The surface that the binder covered on isopentenyl-diphosphate Delta-isomerase was built mostly from strands and loops, with a small contribution from helices. It mixed acidic side chains with aliphatic ones, and with glycines and alanines that left the backbone accessible.

The target sequence was: MNKDNNEELFPLVDEEGNIIGAATRGECHDGSKKLHPVIHLHVFNSKGELYLQKRPEWKDIQPGKWDTSVGGHVDLGESVEIALKREAQEELGISDFKPEILTHYIFESERERELVFAHKTIYDGVINPSEELDGGRFWSIDEIKEHLGKGVFTPNFESELQRIKLF

The starting design, a helical minibinder of 64 residues, was: MELLKRLNKTARIAFDFFLKSVKEGKNPEYYARALIRYLKRVQTDFTKEELEEIEDYLEELINQ

Modelled complex:
């Protein structure tokens, strides 16, 4: 599944988000660490709980861990807004929400460099997680805090919580 | 095609990936859509008619 996507074409950006080139997903990971944009959306309900998706056990990266509500790459020719709506629909089946822009920052791991555009929304409608996920659910903030640093969540999610003080 | 001489650097990169995809038989429609999306939204100095000519050319290459 991830390997089928290695030919996917990502825009390359400078640190301000200006498009300066393009490269495949494969070229952006495991080597050059070319800077490319991604979106994150944190989906809260009106009770203040945060929806997390569960990564399936077959994933190459962080299998079986709980992750950000929605996350994905911006495609060449998409705006951040369009990518956000596309990924939210694909991953959670949601489309009628009003995103709030939080910030952007550079994330770097051993495998990649990403220009992350982080958002949140309050959404009380139906969520239908994609069959490519191992489901998902809302977590209370206290429950999340109890599980930090215990290998329950992806490092990316935990790092973003701290960086942007999501709660 | 003379219109392709007007592609900027990023559009040229996308077109080169399209050509590779045609040669390898690996999802050329995806890369064609990526190029056209870029030309509609980022490098916007092509007319509607010119974009249609580019689209037709890409489809012709897919079907060779």
């Amino acid at each position: 599944m991830n390997k089928d996507n290695n030919e996917e074409l990502f825009p390359l950006v400078d640190e301000e988000g200006n498009i300066i080139g393009a490269a495949t997903r494969g070229e952006c990971h495991d080597g050059s660490k070319k800077l490319h944009p991604v979106i994150h959306l944190h989906v809260f309900n009106s009770k203040g709980e945060l929806y997390l998706q569960k990564r399936p056990e077959w994933k190459d990266i962080q299998p079986g861990k709980w992750d950000t509500s929605v996350g994905g790459h911006v495609d060449l020719g998409e705006s951040v807004e369009i990518a956000l709506k596309r990924e939210a629909q694909e991953e959670l089946g949601i489309s009628d929400f009003k995103p709030e822009i939080l910030t952007h920052y550079i994330f770097e791991s051993e495998r990649e460099r990403e220009l992350v555009f982080a958002h949140k929304t309050i959404y009380d409608g139906v969520i239908n997680p994609s069959e490519e996920l191992d489901g998902g659910r809302f977590w209370s903030i206290d429950e999340i805090k109890e599980h930090l640093g215990k290998g329950v969540f992806t490092p990316n999610f935990e790092s973003e919580l701290q960086r942007i003080k999501l709660f | 095609m003379e219109l392709l001489k007007r592609l900027n650097k990023t559009a040229r990169i996308a077109f080169d990936f399209f050509l590779k995809s045609v040669k390898e038989g690996k999802n050329p429609e995806y890369y064609a859509r990526a190029l056209i999306r870029y030309l509609k939204r980022v490098q916007t100095d092509f007319t509607k008619e010119e974009l249609e000519e580019i689209e037709d050319y890409l489809e012709e290459l897919i079907n060779q």

All structures and changes in binding were computed, not measured in the laboratory. The starting design could not be placed on the target with confidence. Each candidate was made by mutating the best binder so far, called the current lead. Residues belong to the binder unless identified as the target's.

The binder was first changed by K26R, R41N and V42L. What followed for predicted binding was enhancement. A defined pose emerged, in which R26, in a loop, formed a salt bridge with target E7. On helix 3, N41 hydrogen-bonded to the backbone of target G77, and L42 rested against the same glycine. Glycine has no side chain to keep neighbors away, which may have suited both. No single mutation could be credited, and all three were carried forward in the current lead.

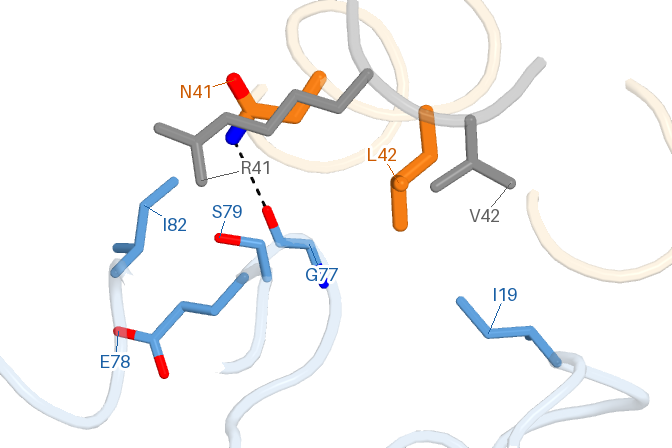
R41N and V42L near target I19, G77, E78, S79 and I82, with old side chains in gray, new ones in orange and target residues in blue. The close-ups each come from a single predicted structure, whose polar contacts are dashed; only those that persist from model to model count as bonds in the text.

The verdict on A14S, F17I and Y31L was greatly reduced binding in the prediction. On helix 2, A14 had only grazed target L76, but F17 had covered target L9, A23 and T24. On helix 3, Y31 had lain against target E7 and L9 and hydrogen-bonded to the side chain and backbone of that glutamate. The candidate had no reliable pose and was discarded. Losing both aromatic rings and the tyrosine hydroxyl was a plausible cause.

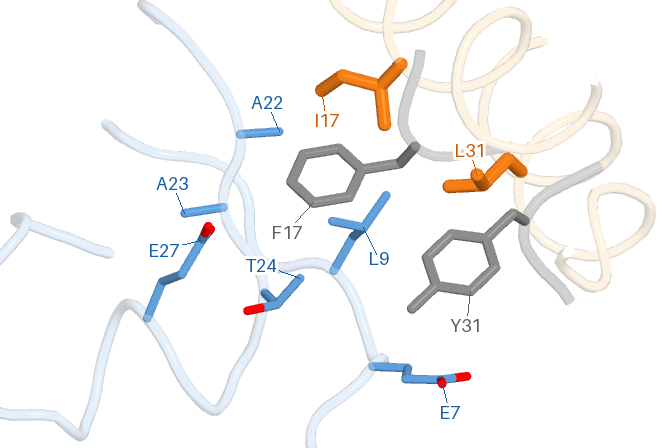
F17I and Y31L beside target E7, L9, A22, A23, T24 and E27.

Following E52K, the modelled complex was about equally stable. This helix 4 position made no lasting contact with the target as either glutamate or lysine, so the charge reversal was probably too remote to matter. The current lead kept E52.

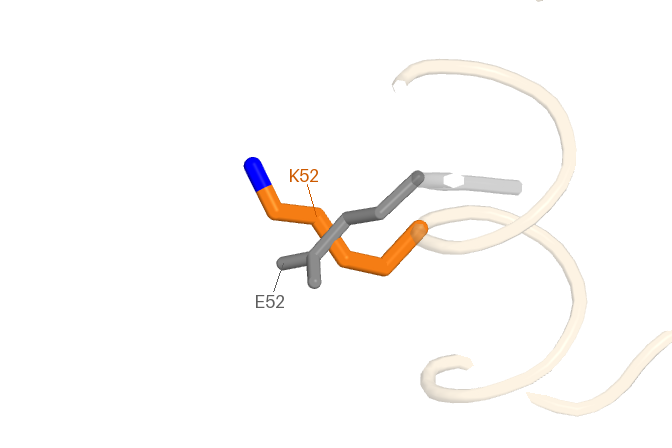
E52K, with no target residue near enough to be drawn.

T10S with Y31F pushed predicted binding downward. T10, on helix 2, had rested on target I19, and Y31 had hydrogen-bonded to target E7. Both mutations were conservative, removing a methyl group and a hydroxyl group respectively, yet the pose became uncertain. Phenylalanine keeps the ring but cannot donate a side-chain hydrogen bond, which suggested a role for the hydroxyl, although T10S may have contributed. Neither was kept.

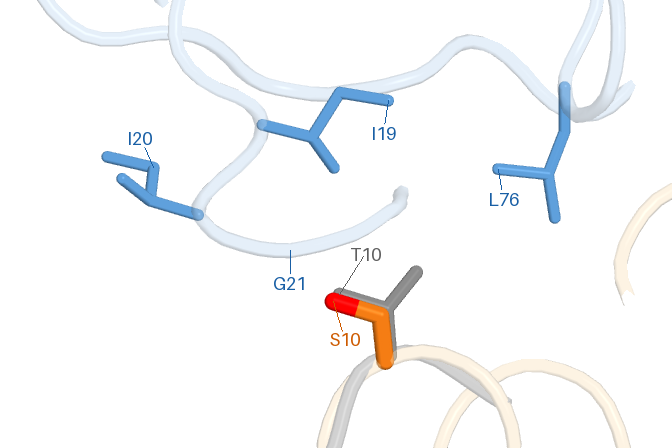
T10S, laid onto the earlier design's pose, near target I19, I20, G21 and L76.

The pair F17W and R26D was predicted to be a wash. The larger W17 still touched target L9 and T24, and reached target E7 in place of A23. D26 gave up the salt bridge and only brushed target E7, while T10 gained contact with target G21. Either the salt bridge was worth little or the new contacts offset its loss. The current lead stayed as it was.

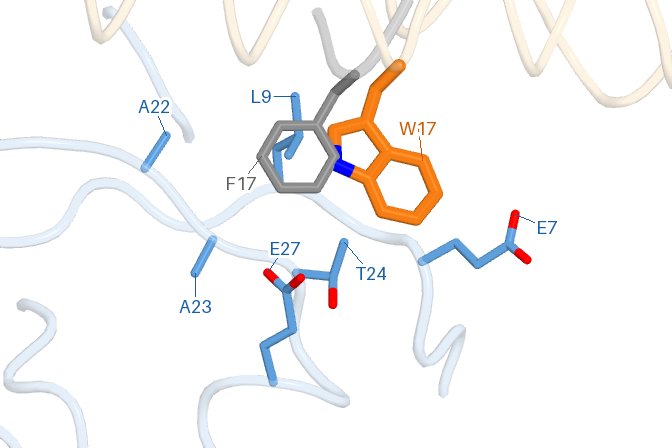
F17W among target E7, L9, A22, A23, T24 and E27.

The binder was next changed by R37Y, and what followed was severe impairment of predicted binding. R37, on helix 3, had hydrogen-bonded to the backbone of target L76 and lain along target G77. With tyrosine there, no dependable pose remained. A rigid ring presumably could not follow this target loop as a flexible arginine could, and the mutation was rejected.

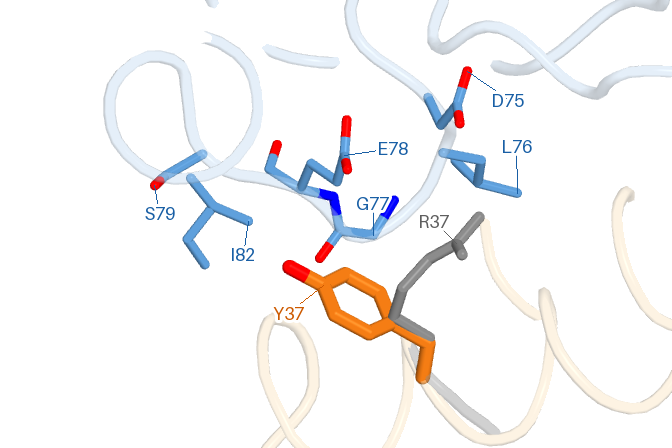
R37Y, superimposed on the earlier design's pose, beside target D75 to S79 and I82.

The computed verdict on F15Y was essentially unchanged binding. Although position 15 lay on helix 2 near interface residues, neither ring engaged the target steadily, so the added hydroxyl apparently had no partner there. F15 was retained.

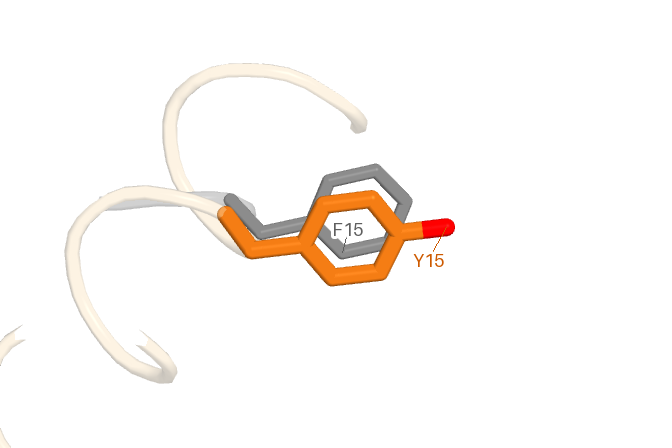
F15Y, with no target residue within drawing range.

Following R37I, the complex was predicted to be less stable. Isoleucine is short, branched and nonpolar, and its side chain could not replace the hydrogen bond from R37 to the backbone of target L76. The pose again became uncertain, though the decline was smaller than with tyrosine. Both results suggested a need for arginine's reach and polar tip, and R37 stayed.

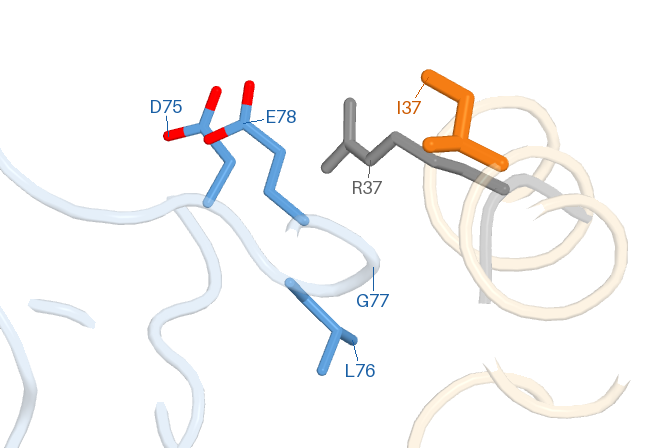
R37I next to target D75, L76, G77 and E78.

A34V pushed predicted binding upward. On helix 3, A34 had made only glancing contact with target L9 and L76, whereas valine settled against target L76. Its extra methyl groups probably filled a small hydrophobic gap beside that leucine. Because the mutation was made alone, the gain could be assigned to it, and V34 entered the current lead.

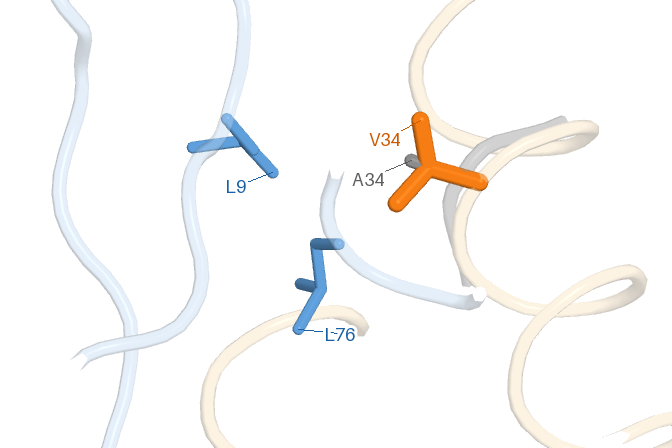
A34V with target L9 and L76.

The combination of K9T, Y30L and R37N was a large predicted setback. K9, on helix 2, had scarcely reached target I20. On helix 3, Y30 had leaned on target E8 and hydrogen-bonded to the backbone of target L9, and R37 had lain against target G77. The candidate lacked a trustworthy pose and was dropped. Leucine has no hydroxyl and asparagine is much shorter than arginine, so either could have been responsible.

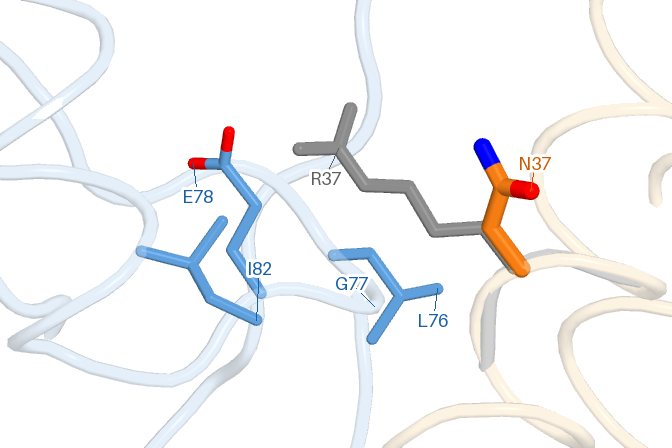
R37N, placed on the earlier design's pose, near target L76, G77, E78 and I82.

The binder was then changed by L35V and K48E, and enhanced binding followed in the prediction. Neither position, on helix 3 and helix 4 respectively, touched the target consistently before or after. Elsewhere, L42 gained contact with target E78, and I13 lost contact with target A22. These indirect shifts did not clearly explain the gain. Both mutations were carried forward.

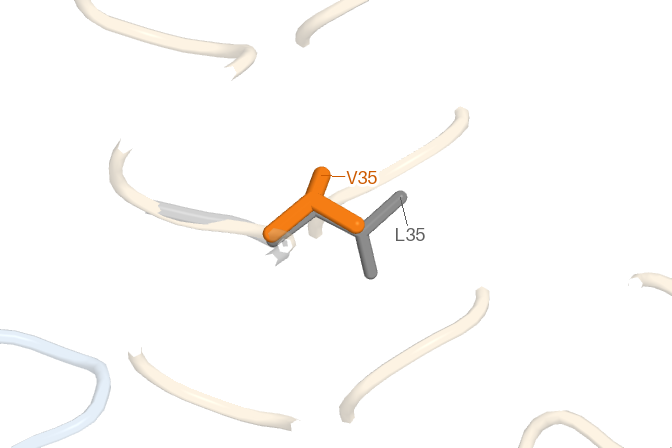
L35V, with no target residue close enough to appear.

The verdict on I13F was reduced predicted binding. On helix 2, I13 had sat against target G21, but phenylalanine lay on target A22 and A23 instead. Meanwhile N41 lost contact with target I82, and L42 with target E78 and S79. The ring's placement along the strand may have tilted the binder and loosened helix 3. The current lead kept I13.

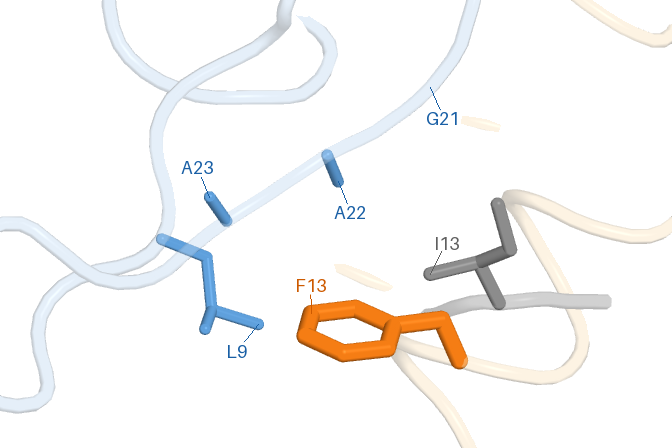
I13F beside target L9, G21, A22 and A23.

Following Y31R, N41H and L42H, the modelled complex was far less stable. Y31 had hydrogen-bonded to the backbone of target E7 and touched target L9. N41 had bonded to the backbone of target G77 and touched target I82, while L42 had spanned target G77, E78 and S79. No convincing pose survived, perhaps because the contacts with separate target loops were disturbed at once. The candidate was set aside.

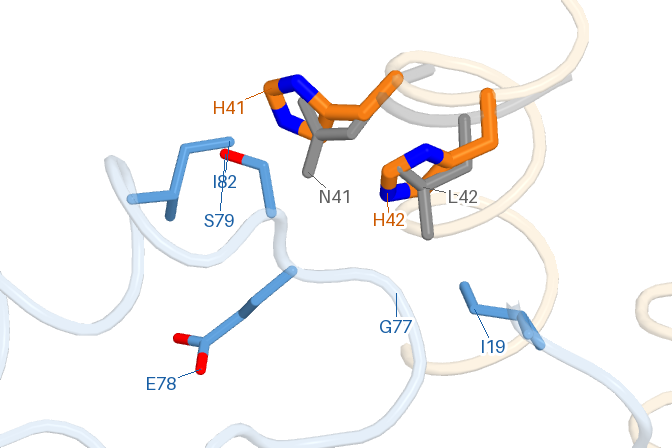
N41H and L42H, overlaid on the earlier design's pose, near target I19, G77, E78, S79 and I82.

N41L pushed predicted binding sharply downward. Leucine is close to asparagine in size and might have suited target I82, but its side chain cannot hydrogen-bond to the backbone of target G77. This mutation alone left the binder without a settled pose, which implied that the amide mattered more here than hydrophobic contact. N41 was retained.

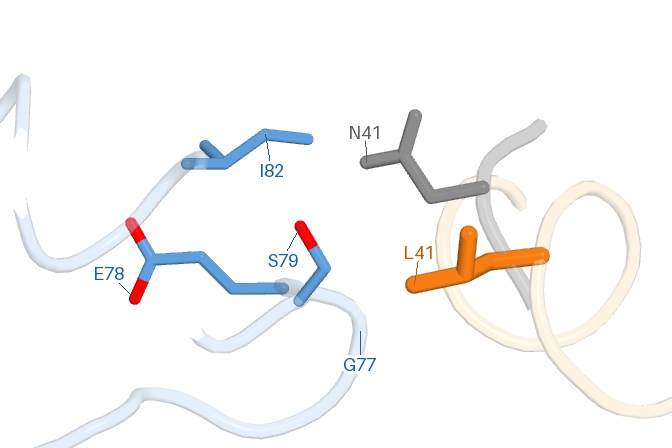
N41L facing target G77, E78, S79 and I82.

T10G was predicted to be an improvement. Glycine kept only a trace of threonine's contact with target I19, but I13 now reached target I19 and A22, and F17 exchanged target T24 for A22. Y31 lost its hydrogen bond to the backbone of target E7. Glycine usually destabilizes a helix, yet removing the side chain may have let helix 2 sit more snugly on the target strand. G10 joined the current lead.

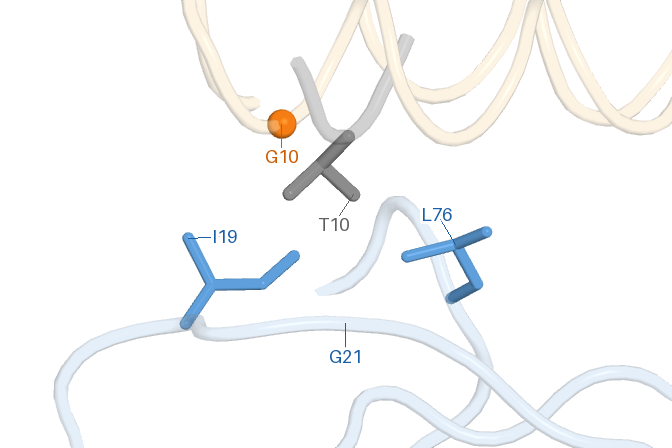
T10G near target I19, G21 and L76.

The binder was changed by I13Y, and what followed for predicted binding was enhancement. Isoleucine had touched target I19, G21 and A22. Tyrosine lay along target I19, I20 and G21 and hydrogen-bonded to the backbone of target I20. K9 also gained a hydrogen bond to the backbone of target I19, and Y31 recovered its bond to that of target E7. The hydroxyl may have anchored the ring as phenylalanine could not, although I13F had been tried before T10G, which may have made room. Y13 was carried forward.

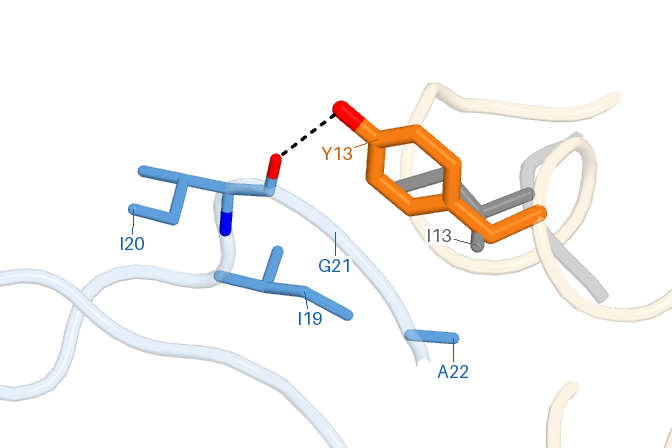
I13Y alongside target I19, I20, G21 and A22.

K9A was a wash in the prediction. Alanine lost the hydrogen bond to the backbone of target I19 and made no steady contact in its place. That bond therefore seemed to add little, perhaps because holding a flexible lysine still costs about as much as the bond returns. The current lead kept K9.

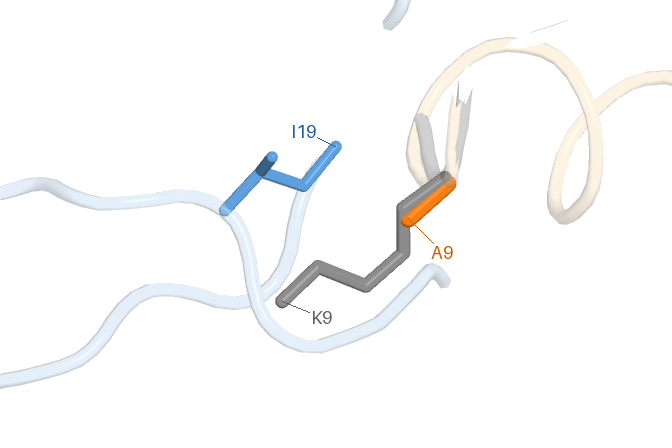
K9A near target I19.

The best design overall carried T10G, I13Y, K26R, A34V, L35V, R41N, V42L and K48E. It had a confidently modelled interface and was predicted to bind far better than the starting design.

Its sequence was: MELLKRLNKGARYAFDFFLKSVKEGRNPEYYARVVIRYLKNLQTDFTEEELEEIEDYLEELINQ

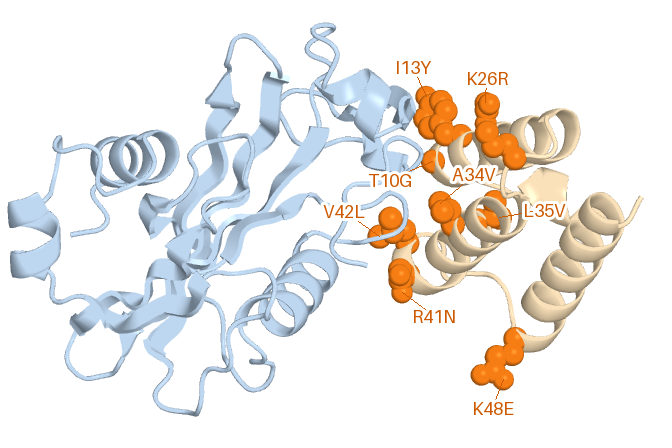
The whole final complex, with the target in pale blue, the binder in pale orange and side chains that differ from the start as orange spheres.

Against this target, the predictions favored a binder whose helices 2 and 3 combined close packing with hydrogen bonds to the target's backbone. Around target L76 and G77, single mutations supported a compact hydrophobic valine at position 34, a long, hydrogen-bonding arginine at 37 and a short amide at 41, with Y38 and L42 completing the packing. Along target I19 to A22, the preference was for glycine at 10 together with tyrosine at 13, while the ring of F17 bridged target L9 and A22. At target E7 to L9, Y30 and Y31 supplied both rings and hydrogen bonds, although they were only ever mutated alongside other residues.

The predictions disfavored tyrosine or isoleucine at 37, leucine at 41, phenylalanine at 13 while T10 was present, and combinations that removed Y30 or Y31. They were largely indifferent to the mutations tried at 9, 15 and 52, and tolerated losing the R26 salt bridge when F17W accompanied the change.